# Mutating a nanobody against ribosomal protein bS20

The target is small ribosomal subunit protein bS20 from an Alphaproteobacteria bacterium.

Target sequence: MADHKSALKRIRQTKVRTARNKDRISRIRTFIKKFISSLGSKDANATFKAAQSEIQRGVTKGVLHKNTAGRKISRLNKMLKASEVK

Starting nanobody, numbered sequentially along the chain: DVQLVESGGGLVQPGGSLRLSCAASGDFLYIEDAGWYRQAPGKQRELVATITILGRTNYADSVKGRFTISRDNAKNTVYLQMNSLRPEDTAVYYCNAEFPLIHSGLENYWGQGTLVTVSS

A model of the two together, with the target as the first chain:
């Protein structure tokens, strides 16, 4: 009986944590999409910095490892530079 | 988990046009580079067209001037506009794209294919 009630609490806590992580990932994806759509425009630098900040927040919130976040940011920066050269 | 779903195939007369769509869904950040491939019965799968994230395109010689690849990054969709279709364009058309995943690097996924039949 006690294990059943503890299991129900863990199920509820897992659902809340999963939803928050999904929201953080969705937010990161949204900011990256904004950056991608801005490539080649004057807004590209500002949207890059916003996407970088959200990816770094993913590390702070425990959604991403810092090395993975660093690789994502580096790839976006390469896109930014390539879009400036044509 | 990433899924690519092609649509827009069908039966068309020589000289006709079709527009193929490849819609991406699943756990990815964006579509990196993408391409269309085709496989006719008894033949090897061949490259038709590619497009980079920045919009740079490349085409097989057999389709240059007739086919146009494009993308809509907001809709996670890649397109192939096929004009002046010929019987030799008859094939199953496949979409392939690279996807950066949230916890890993780039991975490639294939769609299931859509049949295009150009019948004289």
């Amino acid at each position: 009986m006690a294990d059943h009630k503890s299991a129900l609490k863990r199920i509820r806590q897992t659902k809340v944590r999963t939803a928050r992580n999904k929201d953080r990932i969705s937010r990161i994806r949204t900011f990256i999409k904004k950056f991608i759509s801005s490539l080649g425009s004057k807004d590209a630098n500002a949207t890059f910095k916003a996407a970088q900040s959200e990816i770094q927040r993913g590390v702070t919130k425990g959604v991403l490892h810092k090395n993975t976040a660093g690789r994502k940011i580096s790839r976006l920066n390469k896109m930014l530079k390539a879009s400036e050269v044509k | 988990d990433v899924q690519l779903v092609e649509s827009g195939g069908g039966l068309v007369q020589p000289g006709g046009s079709l527009r193929l769509s490849c819609a991406a869904s699943g756990d990815f950040l964006y579509i990196e580079d993408a391409g269309w491939y085709r496989q006719a019965p008894g033949k090897q799968r061949e490259l038709v067209a590619t497009i980079t994230i920045l919009g740079r395109t490349n085409y097989a010689d057999s389709v240059k001037g007739r086919f146009t690849i494009s993308r809509d990054n907001a809709k996670n969709t890649v397109y192939l506009q096929m004009n002046s279709l010929r019987p030799e364009d008859t094939a199953v058309y496949y979409c392939n794209a690279e996807f950066p995943l949230i916890h890993s690097g780039l991975e490639n996924y294939w769609g299931q294919g859509t049949l295009v039949t150009v019948s004289s």

All structures and effects on binding are computed predictions, not measurements.

## Ile31→Asp + Leu101→Gly

Problem: The binder's Ile31, in CDR1, has no stable target contact, while Leu101, in CDR3, makes a backbone hydrogen bond to target Lys72. What would you expect from Ile31→Asp + Leu101→Gly?

Solution: Expect much weaker binding, so the starting design remains the baseline. No reliable binding pose emerges, and neither mutation can be blamed alone.

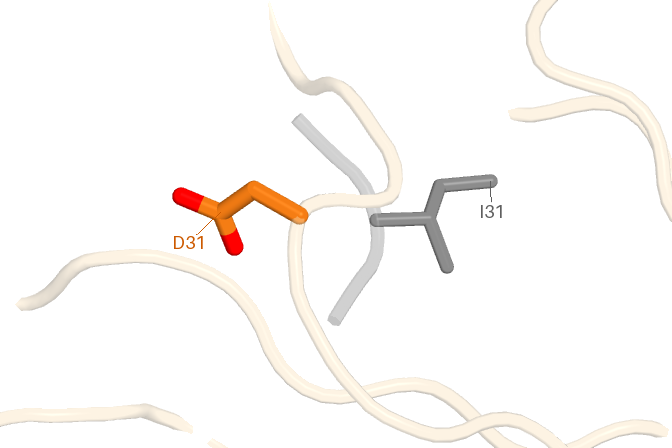
Ile31→Asp is overlaid on the earlier pose, with the old side chain gray, the new one orange, and no target residue (blue in other close-ups) near enough to draw. Throughout, dashed lines are the polar contacts of just the one model drawn; the text follows the consensus of the predictions, so the two can differ.

## His103→Tyr

Problem: In CDR3, His103 grazes target Val63, Leu64 and Thr68. Does His103→Tyr weaken or strengthen binding?

Solution: Neither; predicted binding is about steady, and the baseline stays. Tyrosine rests against target Ile25, Val63 and Leu64, but the closer packing brings no evident gain.

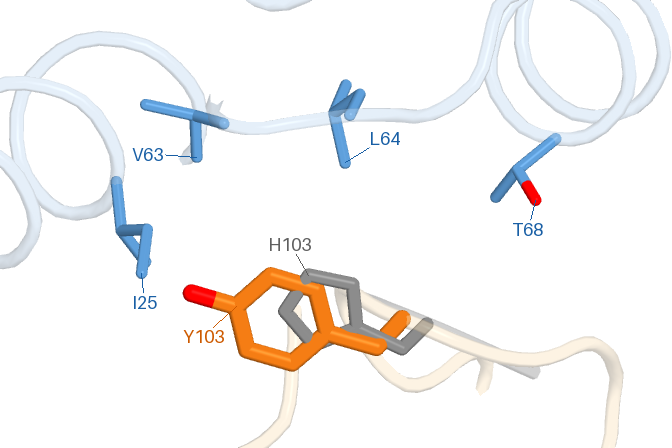
His103→Tyr is shown with target Ile25, Val63, Leu64 and Thr68.

## Leu106→Ala

Problem: Leu106, in CDR3, lies against target Arg75. Would Leu106→Ala hurt how the binder sticks?

Solution: No, it is predicted to help, and this design becomes the baseline. Alanine makes no lasting target contact. Removing a bulky nonpolar neighbor may leave the charged arginine more accessible to water or polar partners.

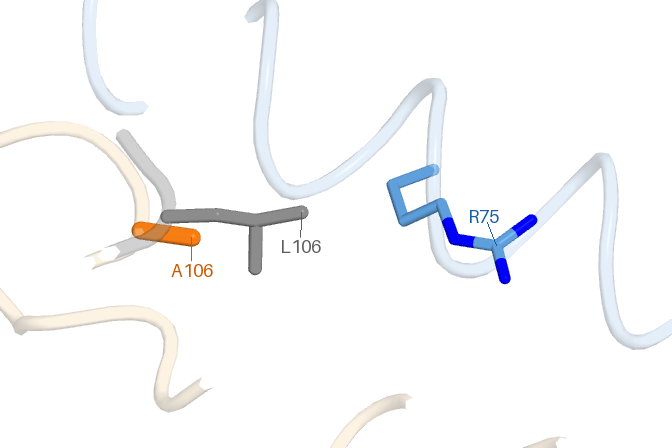
Leu106→Ala is shown with target Arg75.

## Pro100→Asp

Problem: Pro100, in CDR3, has no consistent target contact. If Pro100→Asp were the only difference from the baseline, would binding remain the same?

Solution: No, predicted binding increases, and the mutation is carried forward. Aspartate forms salt bridges with target Lys72 and Arg75, so matching this helix's positive charge probably explains the gain. Elsewhere, binder Tyr30 and Leu54 pick up packing against target Leu76 and Ser83, respectively, while binder Ile102 loses target Leu64.

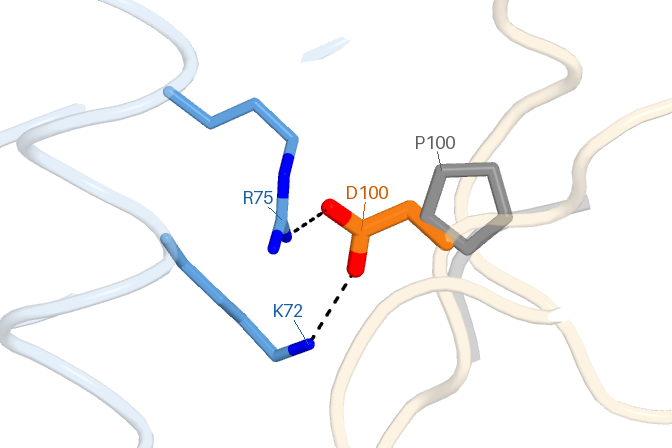
Pro100→Asp is shown with target Lys72 and Arg75.

## Asp100→Trp

Problem: The binder's Asp100 now pairs with target Lys72 and Arg75. Is the effect of Asp100→Trp on affinity positive, negative or null?

Solution: Strongly negative in the prediction, so Asp100 stays. Tryptophan leans on target Arg75 but can form neither salt bridge. Charge appears to matter more than bulk here.

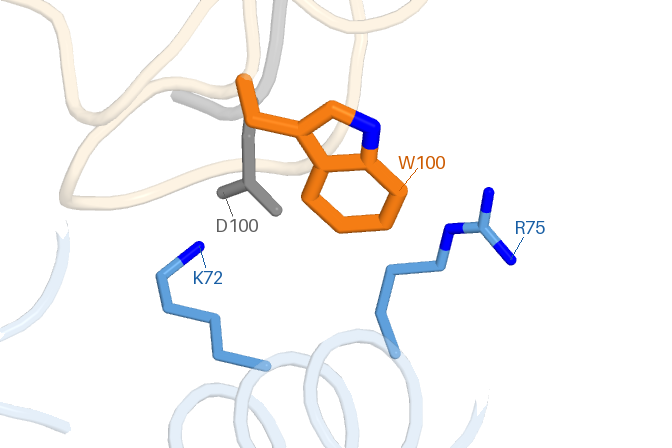
Asp100→Trp is shown with target Lys72 and Arg75.

## Phe28→Leu

Problem: Phe28, in CDR1, makes a backbone hydrogen bond to target Arg29. What would you expect from Phe28→Leu?

Solution: Expect much weaker binding; the baseline is unchanged. The hydrogen bond survives, and the binder's framework residue Asn73 gains packing against target Ile36, so the contacts do not explain the loss. Perhaps the aromatic ring supports the loop's shape.

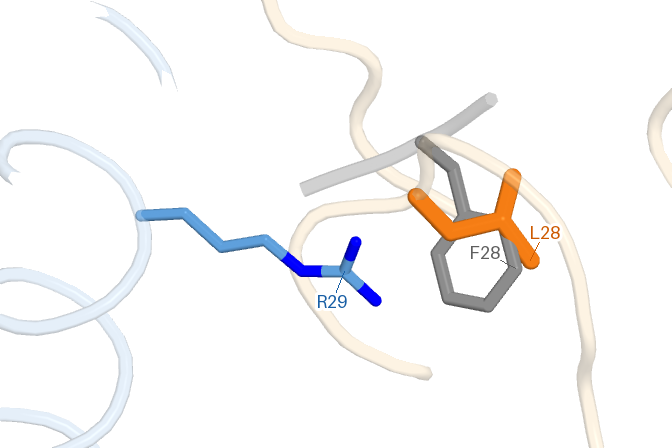
Phe28→Leu is shown with target Arg29.

## Leu29→Pro

Problem: The binder's Leu29, in CDR1, sits against target Arg29 and Lys72. Does Leu29→Pro weaken or strengthen binding?

Solution: It greatly weakens predicted binding and is dropped. The binder cannot be placed with confidence. Proline may distort the loop, and it lacks leucine's reach toward the hydrocarbon stems of those target side chains.

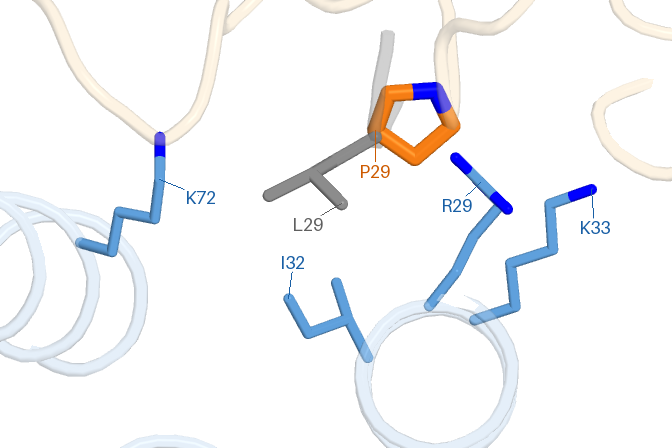
Leu29→Pro is overlaid on the earlier pose beside target Arg29, Ile32, Lys33 and Lys72.

## Phe28→Glu

Problem: The baseline still has Phe28, with its backbone bond to target Arg29. Would Phe28→Glu hurt binding?

Solution: Yes, it is predicted to hurt badly, so Phe28 stays. Despite its opposite charge, glutamate only brushes target Arg29, and binder Asp100 loses its salt bridge to target Arg75. As with leucine, the missing ring may unsettle CDR1.

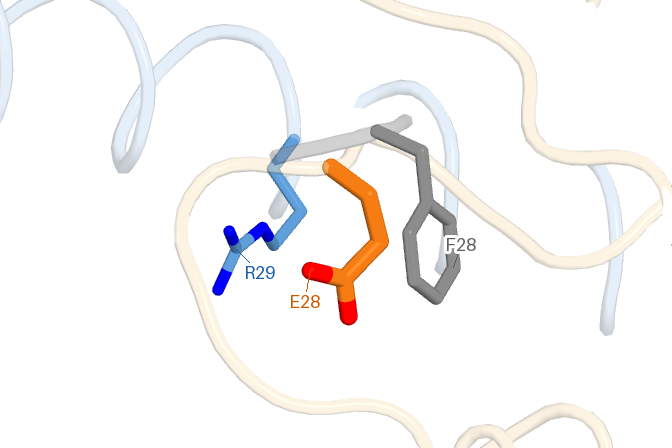
Phe28→Glu is shown with target Arg29.

## Leu101→Pro

Problem: In CDR3, Leu101 hydrogen-bonds through its backbone to target Lys72. With Leu101→Pro as the only change, would binding remain the same?

Solution: No, modelled binding falls sharply, and the baseline holds. That bond persists, but binder Ser104 loses its own to target Lys72. Binder Asp100 also loses its bridge to target Arg75, and binder Leu54 its packing with target Ser83. Proline's rigid backbone plausibly shifts CDR3 and the way the binder sits.

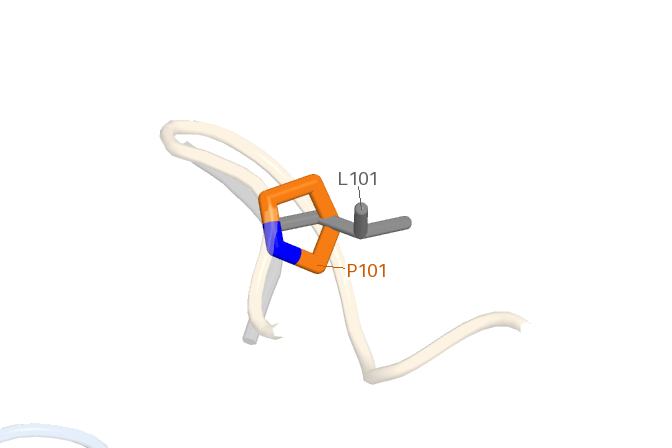
Leu101→Pro is shown with no target residue near enough to draw.

## Arg56→Gly

Problem: Arg56, in CDR2, lightly touches target Ala82 and Val85. Is the effect of Arg56→Gly on affinity positive, negative or null?

Solution: Roughly null, as computed, and the mutation is not kept. Glycine has no regular target contact, suggesting that those glancing touches contribute little.

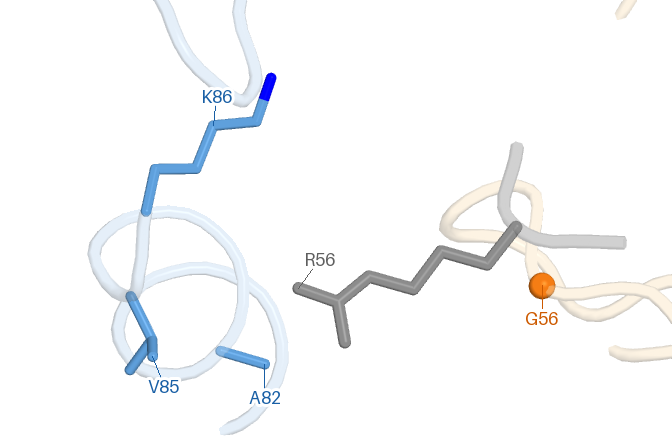
Arg56→Gly is shown with target Ala82, Val85 and Lys86.

## His103→Gln

Problem: In this baseline, His103 skims target Ile25, Val63, Leu64 and Thr68. What would you expect from His103→Gln?

Solution: Expect roughly unchanged binding; His103 stays. Glutamine hydrogen-bonds to the backbone of target Val63, and binder Glu32 gains packing against target Arg75. The new bond may merely replace one made to water.

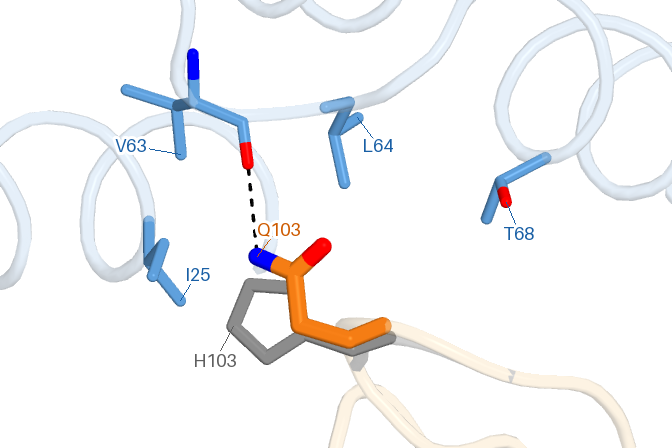
His103→Gln is shown with target Ile25, Val63, Leu64 and Thr68.

## Asp27→Pro + Phe28→Lys

Problem: In CDR1, Asp27 currently has no stable target contact, while Phe28 keeps its backbone bond to target Arg29. Does Asp27→Pro + Phe28→Lys weaken or strengthen binding?

Solution: It weakens predicted binding severely and is discarded. There is no dependable pose to inspect. The result fits a need for the Phe28 ring, though proline's stiffness or lysine's charge near target Arg29 could also contribute.

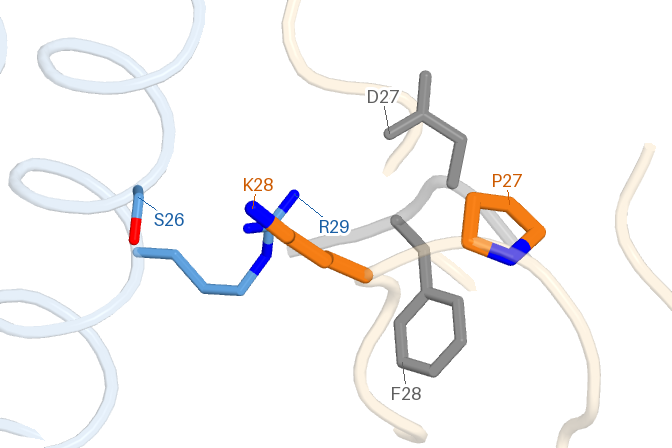
Asp27→Pro + Phe28→Lys is overlaid on the earlier pose beside target Ser26 and Arg29.

## Tyr30→Phe + Ser104→Gly

Problem: Tyr30, in CDR1, nestles among target Ile32, Ile36, Leu76 and Met79, and Ser104, in CDR3, makes a backbone hydrogen bond to target Lys72. Would Tyr30→Phe + Ser104→Gly hurt binding?

Solution: Yes, it is predicted to hurt, and the baseline stands. Both positions keep their contacts, leaving the cause unclear. A lost hydroxyl or glycine's extra flexibility could be responsible.

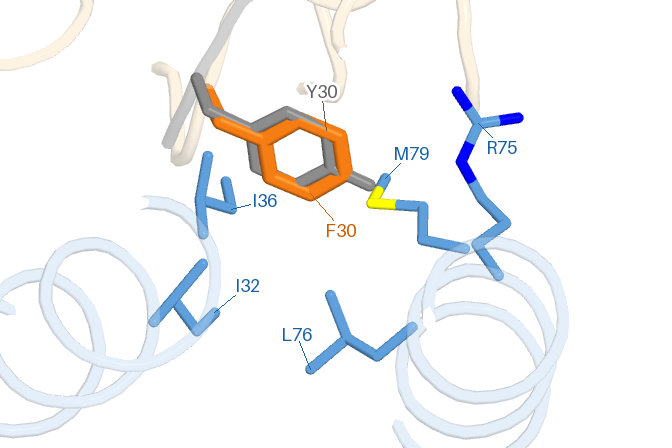
Tyr30→Phe is shown with target Ile32, Ile36, Arg75, Leu76 and Met79.

## Ile53→Phe

Problem: Ile53, in CDR2, packs against target Ile36 and Met79. If Ile53→Phe were the only difference, would binding remain the same?

Solution: No, it is expected to drop steeply, so Ile53 stays. The resulting pose is uncertain. Both side chains are hydrophobic, which suggests that the larger, flat ring fits poorly.

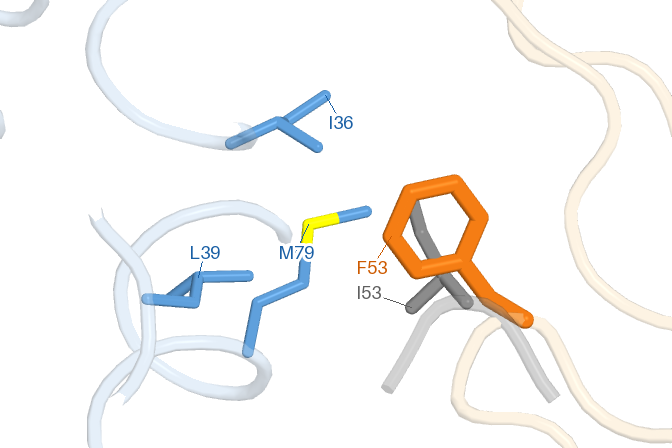
Ile53→Phe is shown with target Ile36, Leu39 and Met79.

## Glu32→Asp + His103→Tyr

Problem: The binder's Glu32, in CDR1, just reaches target Arg75 and Met79, and its His103 grazes target Ile25, Val63, Leu64 and Thr68. Is the effect of Glu32→Asp + His103→Tyr on affinity positive, negative or null?

Solution: Positive in the prediction, and both mutations join the baseline. Asp32 forms a salt bridge with target Arg75, while binder Asp100 loses its own to that residue. Tyr103 keeps histidine's light contacts. Since His103→Tyr alone is about neutral, the shorter acid is the likelier cause, although that comparison uses an earlier baseline.

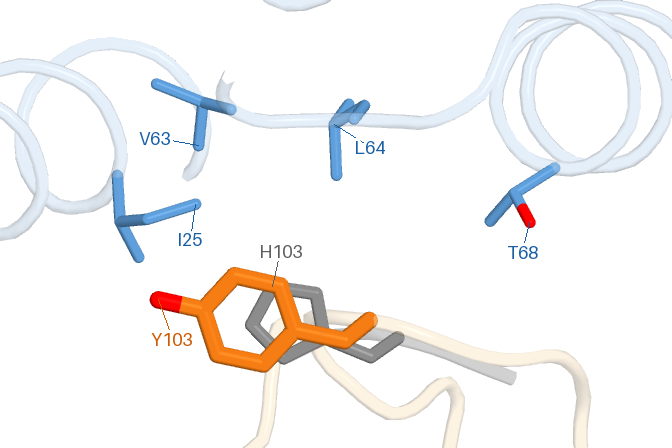
His103→Tyr is shown with target Ile25, Val63, Leu64 and Thr68.

## Leu29→Phe + Asp32→Tyr

Problem: Binder Leu29 rests on target Arg29, Ile32 and Lys72, and binder Asp32 pairs with target Arg75. What would you expect from Leu29→Phe + Asp32→Tyr?

Solution: Expect far weaker binding; neither mutation is kept. No convincing pose is found. Tyrosine cannot keep the salt bridge, and two added rings may crowd CDR1, but these effects cannot be separated.

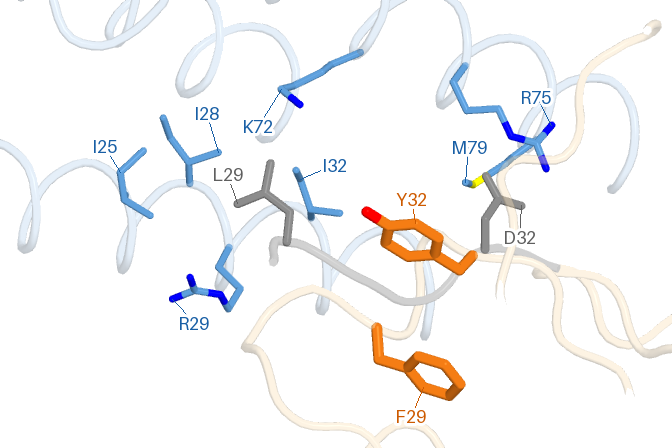
Leu29→Phe + Asp32→Tyr is overlaid on the earlier pose beside target residues including Arg29, Ile32, Lys72 and Arg75.

## What this target wants from a binder

The best design carries Glu32→Asp + Pro100→Asp + His103→Tyr + Leu106→Ala. It is predicted to bind far better than the start, with a confidently modelled interface.

Final sequence: DVQLVESGGGLVQPGGSLRLSCAASGDFLYIDDAGWYRQAPGKQRELVATITILGRTNYADSVKGRFTISRDNAKNTVYLQMNSLRPEDTAVYYCNAEFDLIYSGAENYWGQGTLVTVSS

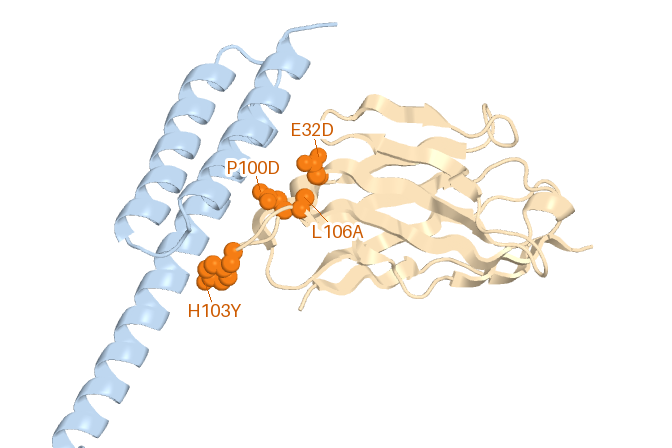
The final complex shows the target in pale blue, the binder in pale orange and the mutated side chains as orange spheres.

The predictions favor short acidic side chains facing the target's basic helix. Binder Asp100 pairs with target Lys72, and binder Asp32 and Asp33 with target Arg75, near which alanine is preferred to leucine at binder position 106. The backbones of binder Leu101 and Ser104 also hold target Lys72.

They also favor keeping the hydrophobic packing: aromatic Tyr30 and aliphatic Leu29, Ile53, Leu54 and Ile102 on the binder cover a target surface that includes Ile25, Ile32, Ile36, Leu39, Leu76 and Met79. Binder positions 56 and 103 appear more tolerant.

The predictions argue against replacing the binder's Phe28, placing proline at 29 or 101, or introducing bulky rings at 53 or 100, or at 29 and 32 together.